Biochemist: The site on this minor tail protein from Nocardiaceae sets greasy strand side chains beside loops with charged groups and exposed backbone. How does a small helical binder cover the first without leaving the second short of polar partners?

The target sequence: MRDVVGITILGCDESVWPVAGRYAGTEGVIISEEGIDGILDAPVKVIDDSTPMQVGGTLRGVDYEVRDIVLRFYAFEDEARGLIAGGHLESRLRKAFCHEPDRWNPDFRPTRIKVVTRLSGVRTIEVWLNEAPNVDLTVDPLNDEMFIVAYQLRAYQPMWRSRPDMTFFESTGTSGTGTIEVWNPTDRPLLQRWELTRGTWILPDPTWSGKPNHRAPGGAMPTRTVTLPQITAADGGVTIQMDRSKQHARSATGTPYEARMQGNWLRHVIPPYTPRQELPISVAGAPVATGARAELHMDRLWSRAWGLEWQ

The starting 67-residue minibinder: MSLFEAIMKDPELKKLFKKFRKKYRKDAGTVFMLMQKLFRSGKATNFSEALSVAEGMSIEEIREKFQ

Structure prediction before any mutation:
Amino acid sequence: MRDVVGITILGCDESVWPVAGRYAGTEGVIISEEGIDGILDAPVKVIDDSTPMQVGGTLRGVDYEVRDIVLRFYAFEDEARGLIAGGHLESRLRKAFCHEPDRWNPDFRPTRIKVVTRLSGVRTIEVWLNEAPNVDLTVDPLNDEMFIVAYQLRAYQPMWRSRPDMTFFESTGTSGTGTIEVWNPTDRPLLQRWELTRGTWILPDPTWSGKPNHRAPGGAMPTRTVTLPQITAADGGVTIQMDRSKQHARSATGTPYEARMQGNWLRHVIPPYTPRQELPISVAGAPVATGARAELHMDRLWSRAWGLEWQ
Amino acid sequence: MSLFEAIMKDPELKKLFKKFRKKYRKDAGTVFMLMQKLFRSGKATNFSEALSVAEGMSIEEIREKFQ
Repeated sequence: MRDVVGITILGCDESVWPVAGRYAGTEGVIISEEGIDGILDAPVKVIDDSTPMQVGGTLRGVDYEVRDIVLRFYAFEDEARGLIAGGHLESRLRKAFCHEPDRWNPDFRPTRIKVVTRLSGVRTIEVWLNEAPNVDLTVDPLNDEMFIVAYQLRAYQPMWRSRPDMTFFESTGTSGTGTIEVWNPTDRPLLQRWELTRGTWILPDPTWSGKPNHRAPGGAMPTRTVTLPQITAADGGVTIQMDRSKQHARSATGTPYEARMQGNWLRHVIPPYTPRQELPISVAGAPVATGARAELHMDRLWSRAWGLEWQ
Repeated sequence: MSLFEAIMKDPELKKLFKKFRKKYRKDAGTVFMLMQKLFRSGKATNFSEALSVAEGMSIEEIREKFQ
């Protein structure tokens, strides 16, 4: 924990709880000793098998599981709050955590754990209560302004997020050819997301090859591109994304754009530890008055709360 | 056993902790984090030693220990 600058709970109720580091305990809550479990290495399930007569086995893959996190807090109230305020702090902290989204709040955000380290900066993870909180009820919280509480949390997206990056290509007039900058500094594959304006786009979709930090287009299809169906005024714009839990292509207006692709999708993620480089991109048939713009959104997912930078 | 747990189990330490909280108010958590760090590292062996070190520092000096 020497490099940890701070740990802050960003409550689903919009509350803010500094619990470790420079401003720890300004809300009367601090992380306990050994009070953080599960924030470092991601939980894995190794998939292997063996054939008859094989010595040992064969590694087939690795699945990353949901992440279980335990946070244990020491809490204490200002004496001036009195008996009711003792129960109030426990209730205030409890409201920072939730089992489910608030379906009446269109701006709802899940609870997040924010970790700041000197070398890695800010990483966050979304968490949900997995079980009822463990509060020590043998201590009278109405008469005792000190208490200990533990929250059992689950991150269904088990990876930590750092600040995303965005790059773009623009052209004027009806057509353009150029490049777009891409890179992935993280230990997780980049599931890129494209935001595209009207026109007929040719997007890069190479296979990749190389050692960490030396990766470039290579392998079976190093020059692969995808020519998208024309994005029309009726479509409004198109989002392409690589997250397999979501529709691959979706128009802003809800037209059946993905069906028009006829299975010619972007197929290749950007590998971990891929250095900055330019990939070709082009567009035709854009509106002359506005030209064209493609945005590449690069979420930064990490398997640990800090570290794993290459170098 | 943590300093916090030791205080919770000792009525006399609870009294001292209440005085500590009245003295520091909103800053009590920040000061206590330093005191726990001193206790854990062995630089202080009890509540009074840890508090004595913290009383020699401003709140800003204490916060800079966590920068």

Structural biologist: We can take that change by change. Every structure and binding effect here is computed, and none is measured. Each mutant is compared with the parent, meaning the best design up to that point.

Biochemist: Binder R25, in a loop, forms a salt bridge with target D78, and T30, in helix 3, hydrogen-bonds to the backbone of target A24. Do R25F and T30D together make the binder less effective?

Structural biologist: Yes, it is predicted to be less effective, and no reliable bound arrangement emerges. Phenylalanine cannot keep the salt bridge, and aspartate may suit the target's backbone poorly, but this pair cannot apportion the blame.

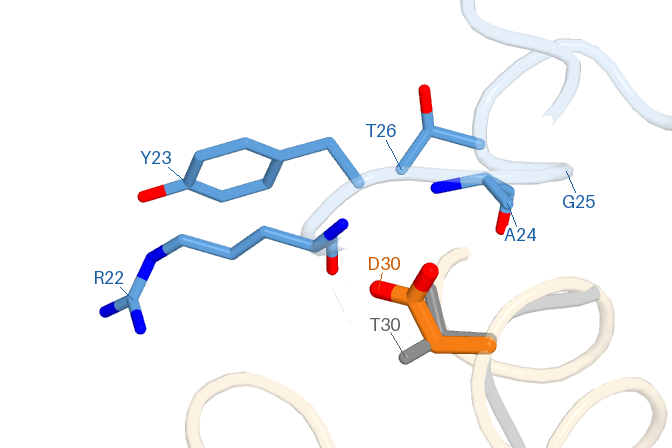
T30D near target R22, Y23, A24, G25 and T26, with the mutant laid onto the parent's pose; in close-ups the old side chain is gray, the new one orange and target residues blue. The close-ups each come from a single predicted structure, whose polar contacts are dashed; the text goes by what most predictions agree on, which may be fewer bonds.

Biochemist: Binder G29 in helix 3 only grazes target A24, G25, I30 and F76, while R63 in helix 5 rests against target R22 and Y23. Is binding better after G29T with R63W, or not?

Structural biologist: Not better; it is predicted to be worse. T29 packs against A24 and hydrogen-bonds to its backbone, and W63 lies on G21 and R22. But the binder shifts, and although it picks up contacts elsewhere, it loses hydrogen bonds from its R21 to target E77 and from its T30 to A24. Either bulkier residue might be displacing it.

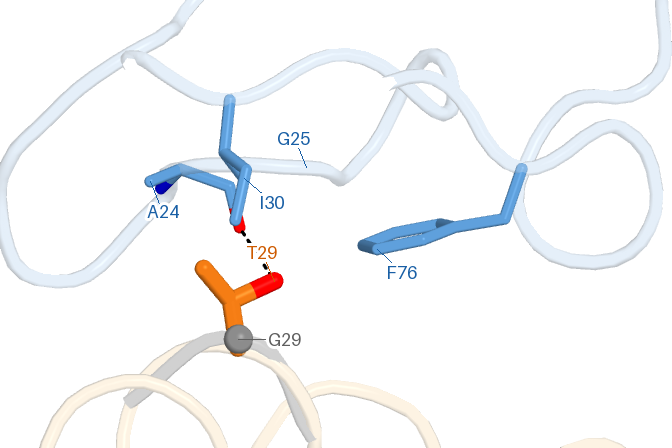
G29T among target A24, G25, I30 and F76, with the parent laid onto the new pose.

Biochemist: Binder Q36 in helix 3 touches target Y74, and the loop residue K43 has no lasting contact. Should I expect Q36M with K43E to boost binding?

Structural biologist: Yes, a boost is predicted, and this becomes the parent. M36 reaches target I30 and E33 as well as Y74, while E43 stays clear of the target. Binder R40 gains a salt bridge to target E34, though S2 and F66 give up some packing. A flexible, nonpolar methionine plausibly suits this greasy patch better than an amide, but the two changes are not separated.

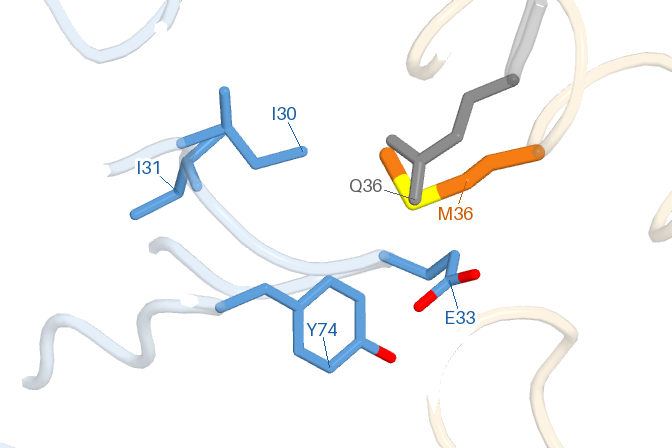
Q36M beside target I30, I31, E33 and Y74.

Biochemist: In this parent, binder T30 hydrogen-bonds to the backbone of target R22 and A24. Is T30D alone expected to keep, gain or lose binding?

Structural biologist: It is likely to lose a great deal, and the prediction finds no convincing way to dock it. Threonine's hydroxyl can donate a hydrogen bond, whereas a carboxylate cannot and is costly to bury near backbone carbonyls. That probably explains it.

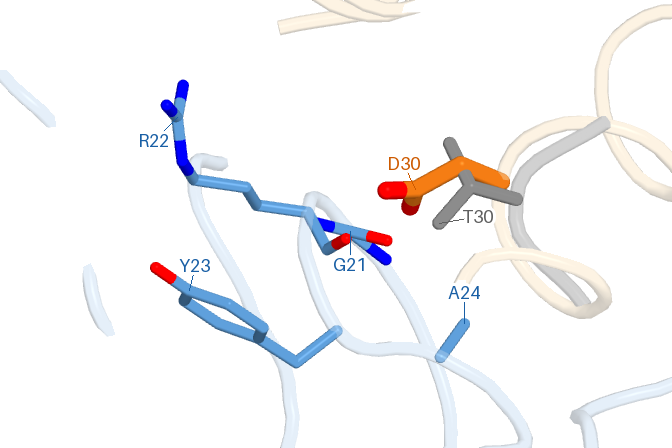
T30D near target G21, R22, Y23 and A24, with the mutant laid onto the parent's pose.

Biochemist: Back to binder G29, with its faint touch on target A24, G25, I30 and F76. Is the G29A mutant a weaker or stronger partner?

Structural biologist: Stronger, by the prediction, so it is the new parent. A29 nestles against target G25, G28 and F76. The binder resettles, bringing its A28 onto F76 and its F32 onto Y74, while helix 1 loses some contacts. The methyl group probably fills a small gap, and alanine also favors a helix more than glycine does.

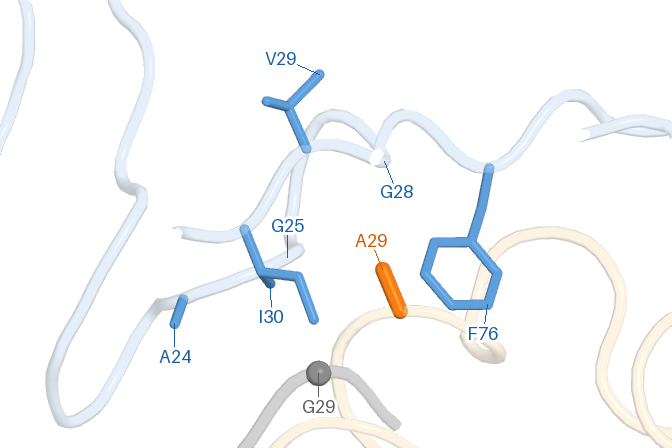
G29A among target A24, G25, G28, V29, I30 and F76.

Biochemist: Binder A29 now sits against target G25, G28 and F76, and L3 in helix 1 just brushes target E33. Does L3E with A29I leave binding intact?

Structural biologist: No, predicted binding is severely impaired, with no dependable pose. Isoleucine may be too large for the gap, which would fit the earlier threonine mutant, also branched next to the backbone. But E3 could equally be repelled by E33.

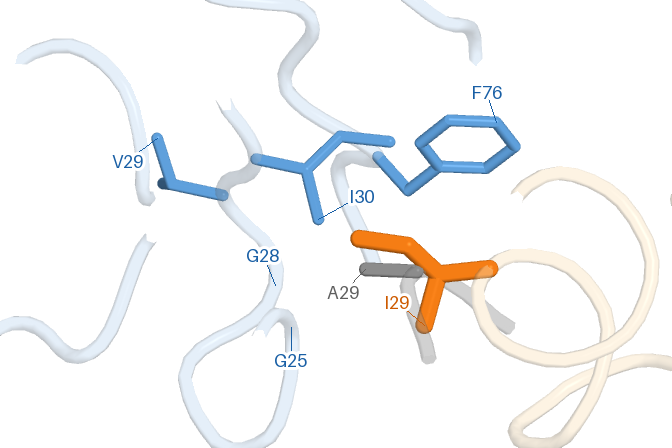
A29I beside target G25, G28, V29, I30 and F76.

Biochemist: Binder F17 in helix 2 lies against target F76 and M146, and F66 in helix 5 covers target G21. Do F17D and F66E make the binder less effective?

Structural biologist: Yes, far less in the prediction, which cannot place it with confidence. Both changes put a charge where a ring met the target, presumably giving up nonpolar packing and making the surface harder to strip of water.

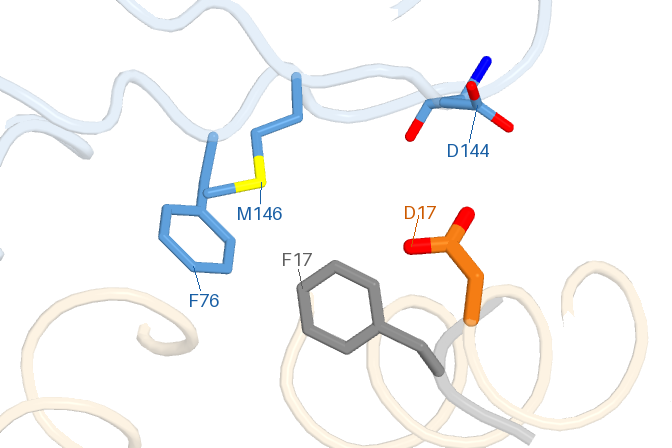
F17D near target F76, D144 and M146, with the mutant laid onto the parent's pose.

Biochemist: Binder R25 pairs with target D78. The terminal Q67 hydrogen-bonds to target R22 and, through its backbone, to R118. Is binding better after R25K with Q67E?

Structural biologist: Not better; it is predicted to be about the same, so the parent stays. K25 hardly reaches D78, while E67 packs against R22, forms a salt bridge with it and keeps the bond to R118. The lost and gained charge pairs may cancel, or neither may matter much.

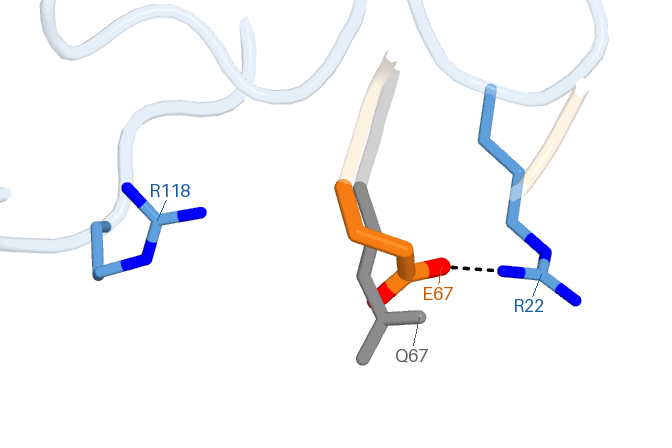
Q67E beside target R22 and R118.

Biochemist: At the other end, binder S2 rests on target E33. Should I expect S2T to boost binding?

Structural biologist: No, expect no real change, and we keep serine. T2 rests on E33 too, and the backbone of binder L3 gains a hydrogen bond to that glutamate. This edge of the interface seems to accept either small hydroxyl residue.

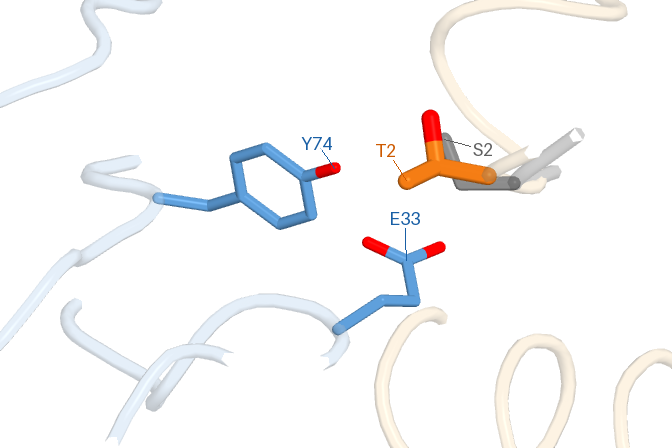
S2T near target E33 and Y74.

Biochemist: Binder K22 in helix 2 scarcely touches target E79, and R63 lies along target R22 and Y23. Would K22R with R63L keep, gain or lose binding?

Structural biologist: A large loss is predicted. The binder's new R22 finds no steady partner, L63 only grazes the target's R22, and binder F66 comes off G21, although binder R40 pairs with target E34. I suspect leucine is too short to replace arginine along that loop, but it is not tested alone.

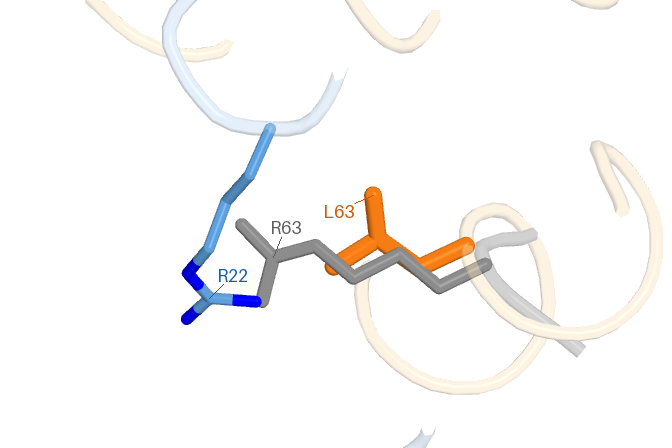
R63L near target R22, with the parent laid onto the new pose.

Biochemist: Take binder F17 by itself, on target F76 and M146. Is F17Q a weaker or stronger partner?

Structural biologist: Much weaker, the prediction suggests, with no credible complex. Glutamine is uncharged, so an unwelcome charge is not needed to spoil this position. Losing the large nonpolar ring appears to be enough.

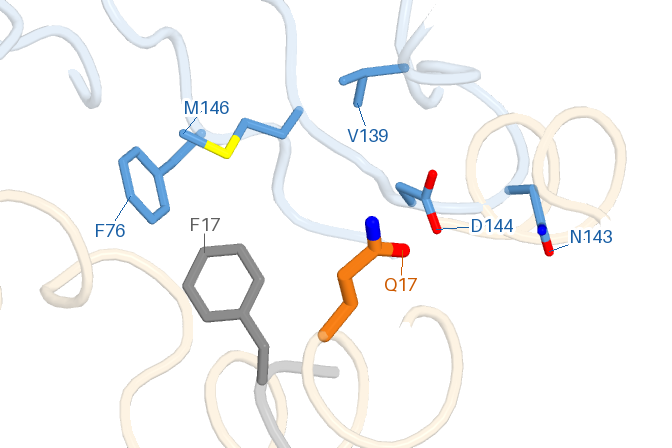
F17Q near target F76, V139, N143, D144 and M146, with the mutant laid onto the parent's pose.

Biochemist: Binder K22 has only that glancing contact with target E79. Does reversing its charge with K22D leave binding intact?

Structural biologist: Yes, predicted binding is essentially untouched, and the parent stays. D22 sits near the like charge of target E145, but binder K18 gains a salt bridge to E145, perhaps compensating. This tolerance adds to my suspicion of R63L in the earlier pair.

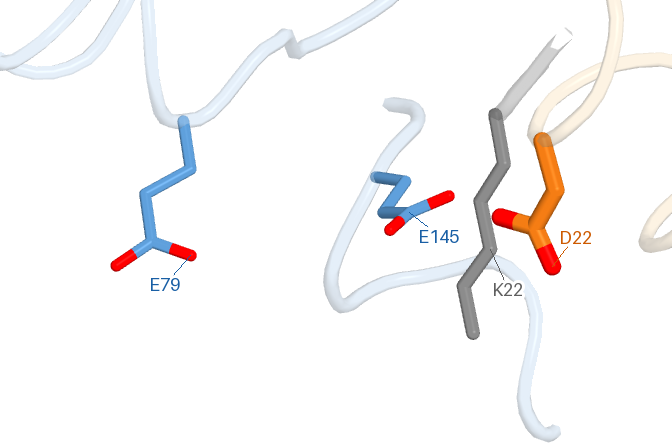
K22D near target E79 and E145.

Biochemist: Again, binder F17 contacts target F76 and M146, and F66 contacts G21. Do F17G and F66N make the binder less effective?

Structural biologist: Yes, a steep decline is predicted, and no pose is trustworthy. Glycine removes the ring and may loosen helix 2. Since changing F17 alone can do such damage, we learn little about F66.

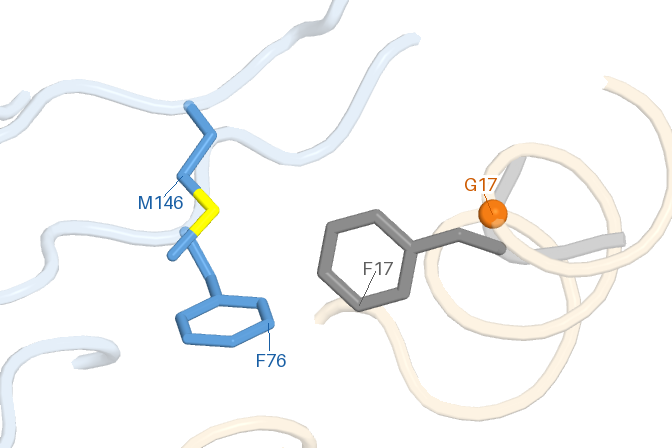
F17G near target F76 and M146, with the mutant laid onto the parent's pose.

Biochemist: Binder F4 in helix 1 packs against target Y74, M146 and I148, and E64 in helix 5 forms a salt bridge with target R22. Is binding better after F4M with E64D, or not?

Structural biologist: Better, according to the prediction, and this becomes the parent. M4 touches the same residues and D64 keeps the salt bridge, so the contacts do not explain the gain. Methionine may fit more easily, or the shorter acid may hold R22 more firmly.

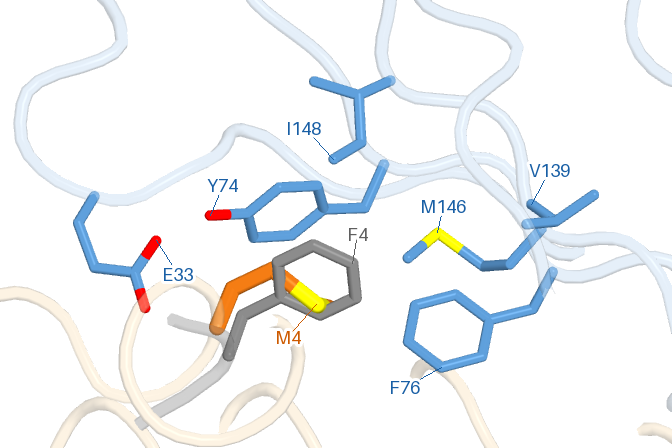
F4M among target E33, Y74, F76, V139, M146 and I148.

Biochemist: Binder R63 packs along target R22 and Y23, and D64 pairs with that same arginine. Should I expect R63K with D64V to boost binding?

Structural biologist: No, expect a decline. K63 barely reaches R22, V64 has no lasting contact, and binder E60 loses its own salt bridge to R22. Helix 5 seems to lose both packing and charge pairing, though either change could be responsible.

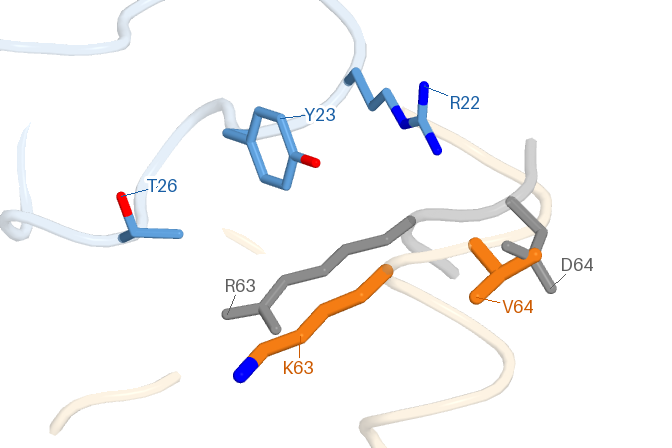
R63K and D64V near target R22, Y23 and T26.

Biochemist: Which design comes out best overall?

Structural biologist: The one carrying F4M, G29A, Q36M, K43E and E64D. It is predicted to bind far better than the starting design, with a confidently modelled interface.

Its sequence: MSLMEAIMKDPELKKLFKKFRKKYRKDAATVFMLMMKLFRSGEATNFSEALSVAEGMSIEEIRDKFQ

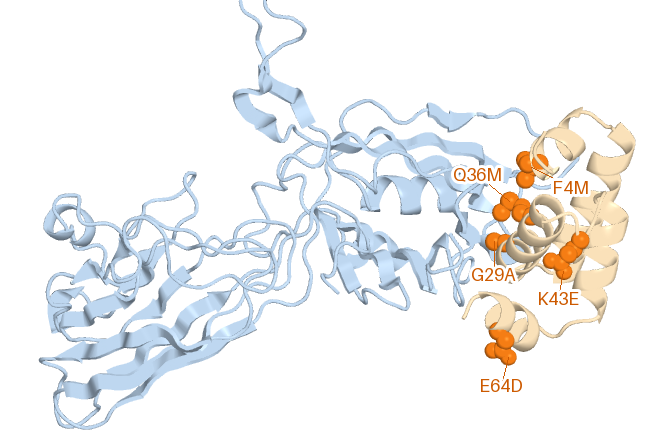
The whole final complex, with the target pale blue, the binder pale orange and side chains that differ from the start as orange spheres.

Biochemist: So what does this target want from a binder?

Structural biologist: The predictions favor nonpolar cover for target I30, Y74, F76, M146 and I148. Binder F17 supplies a ring against F76 and M146, supported by F32, M33, M4 and M36, though the last two arrive only in paired changes. Beside the target's A24 and G25, they favor a small alanine at binder position 29 and threonine at 30, hydrogen-bonding to the backbone. Around target R22, they favor acids at binder positions 60 and 64 and arginine at 63, although that evidence also comes from pairs.

Binder positions 2 and 22 look more forgiving. The changes to avoid are a polar or tiny residue at 17, aspartate at 30 and, less certainly, branched side chains at 29 or the loss of arginine at 63.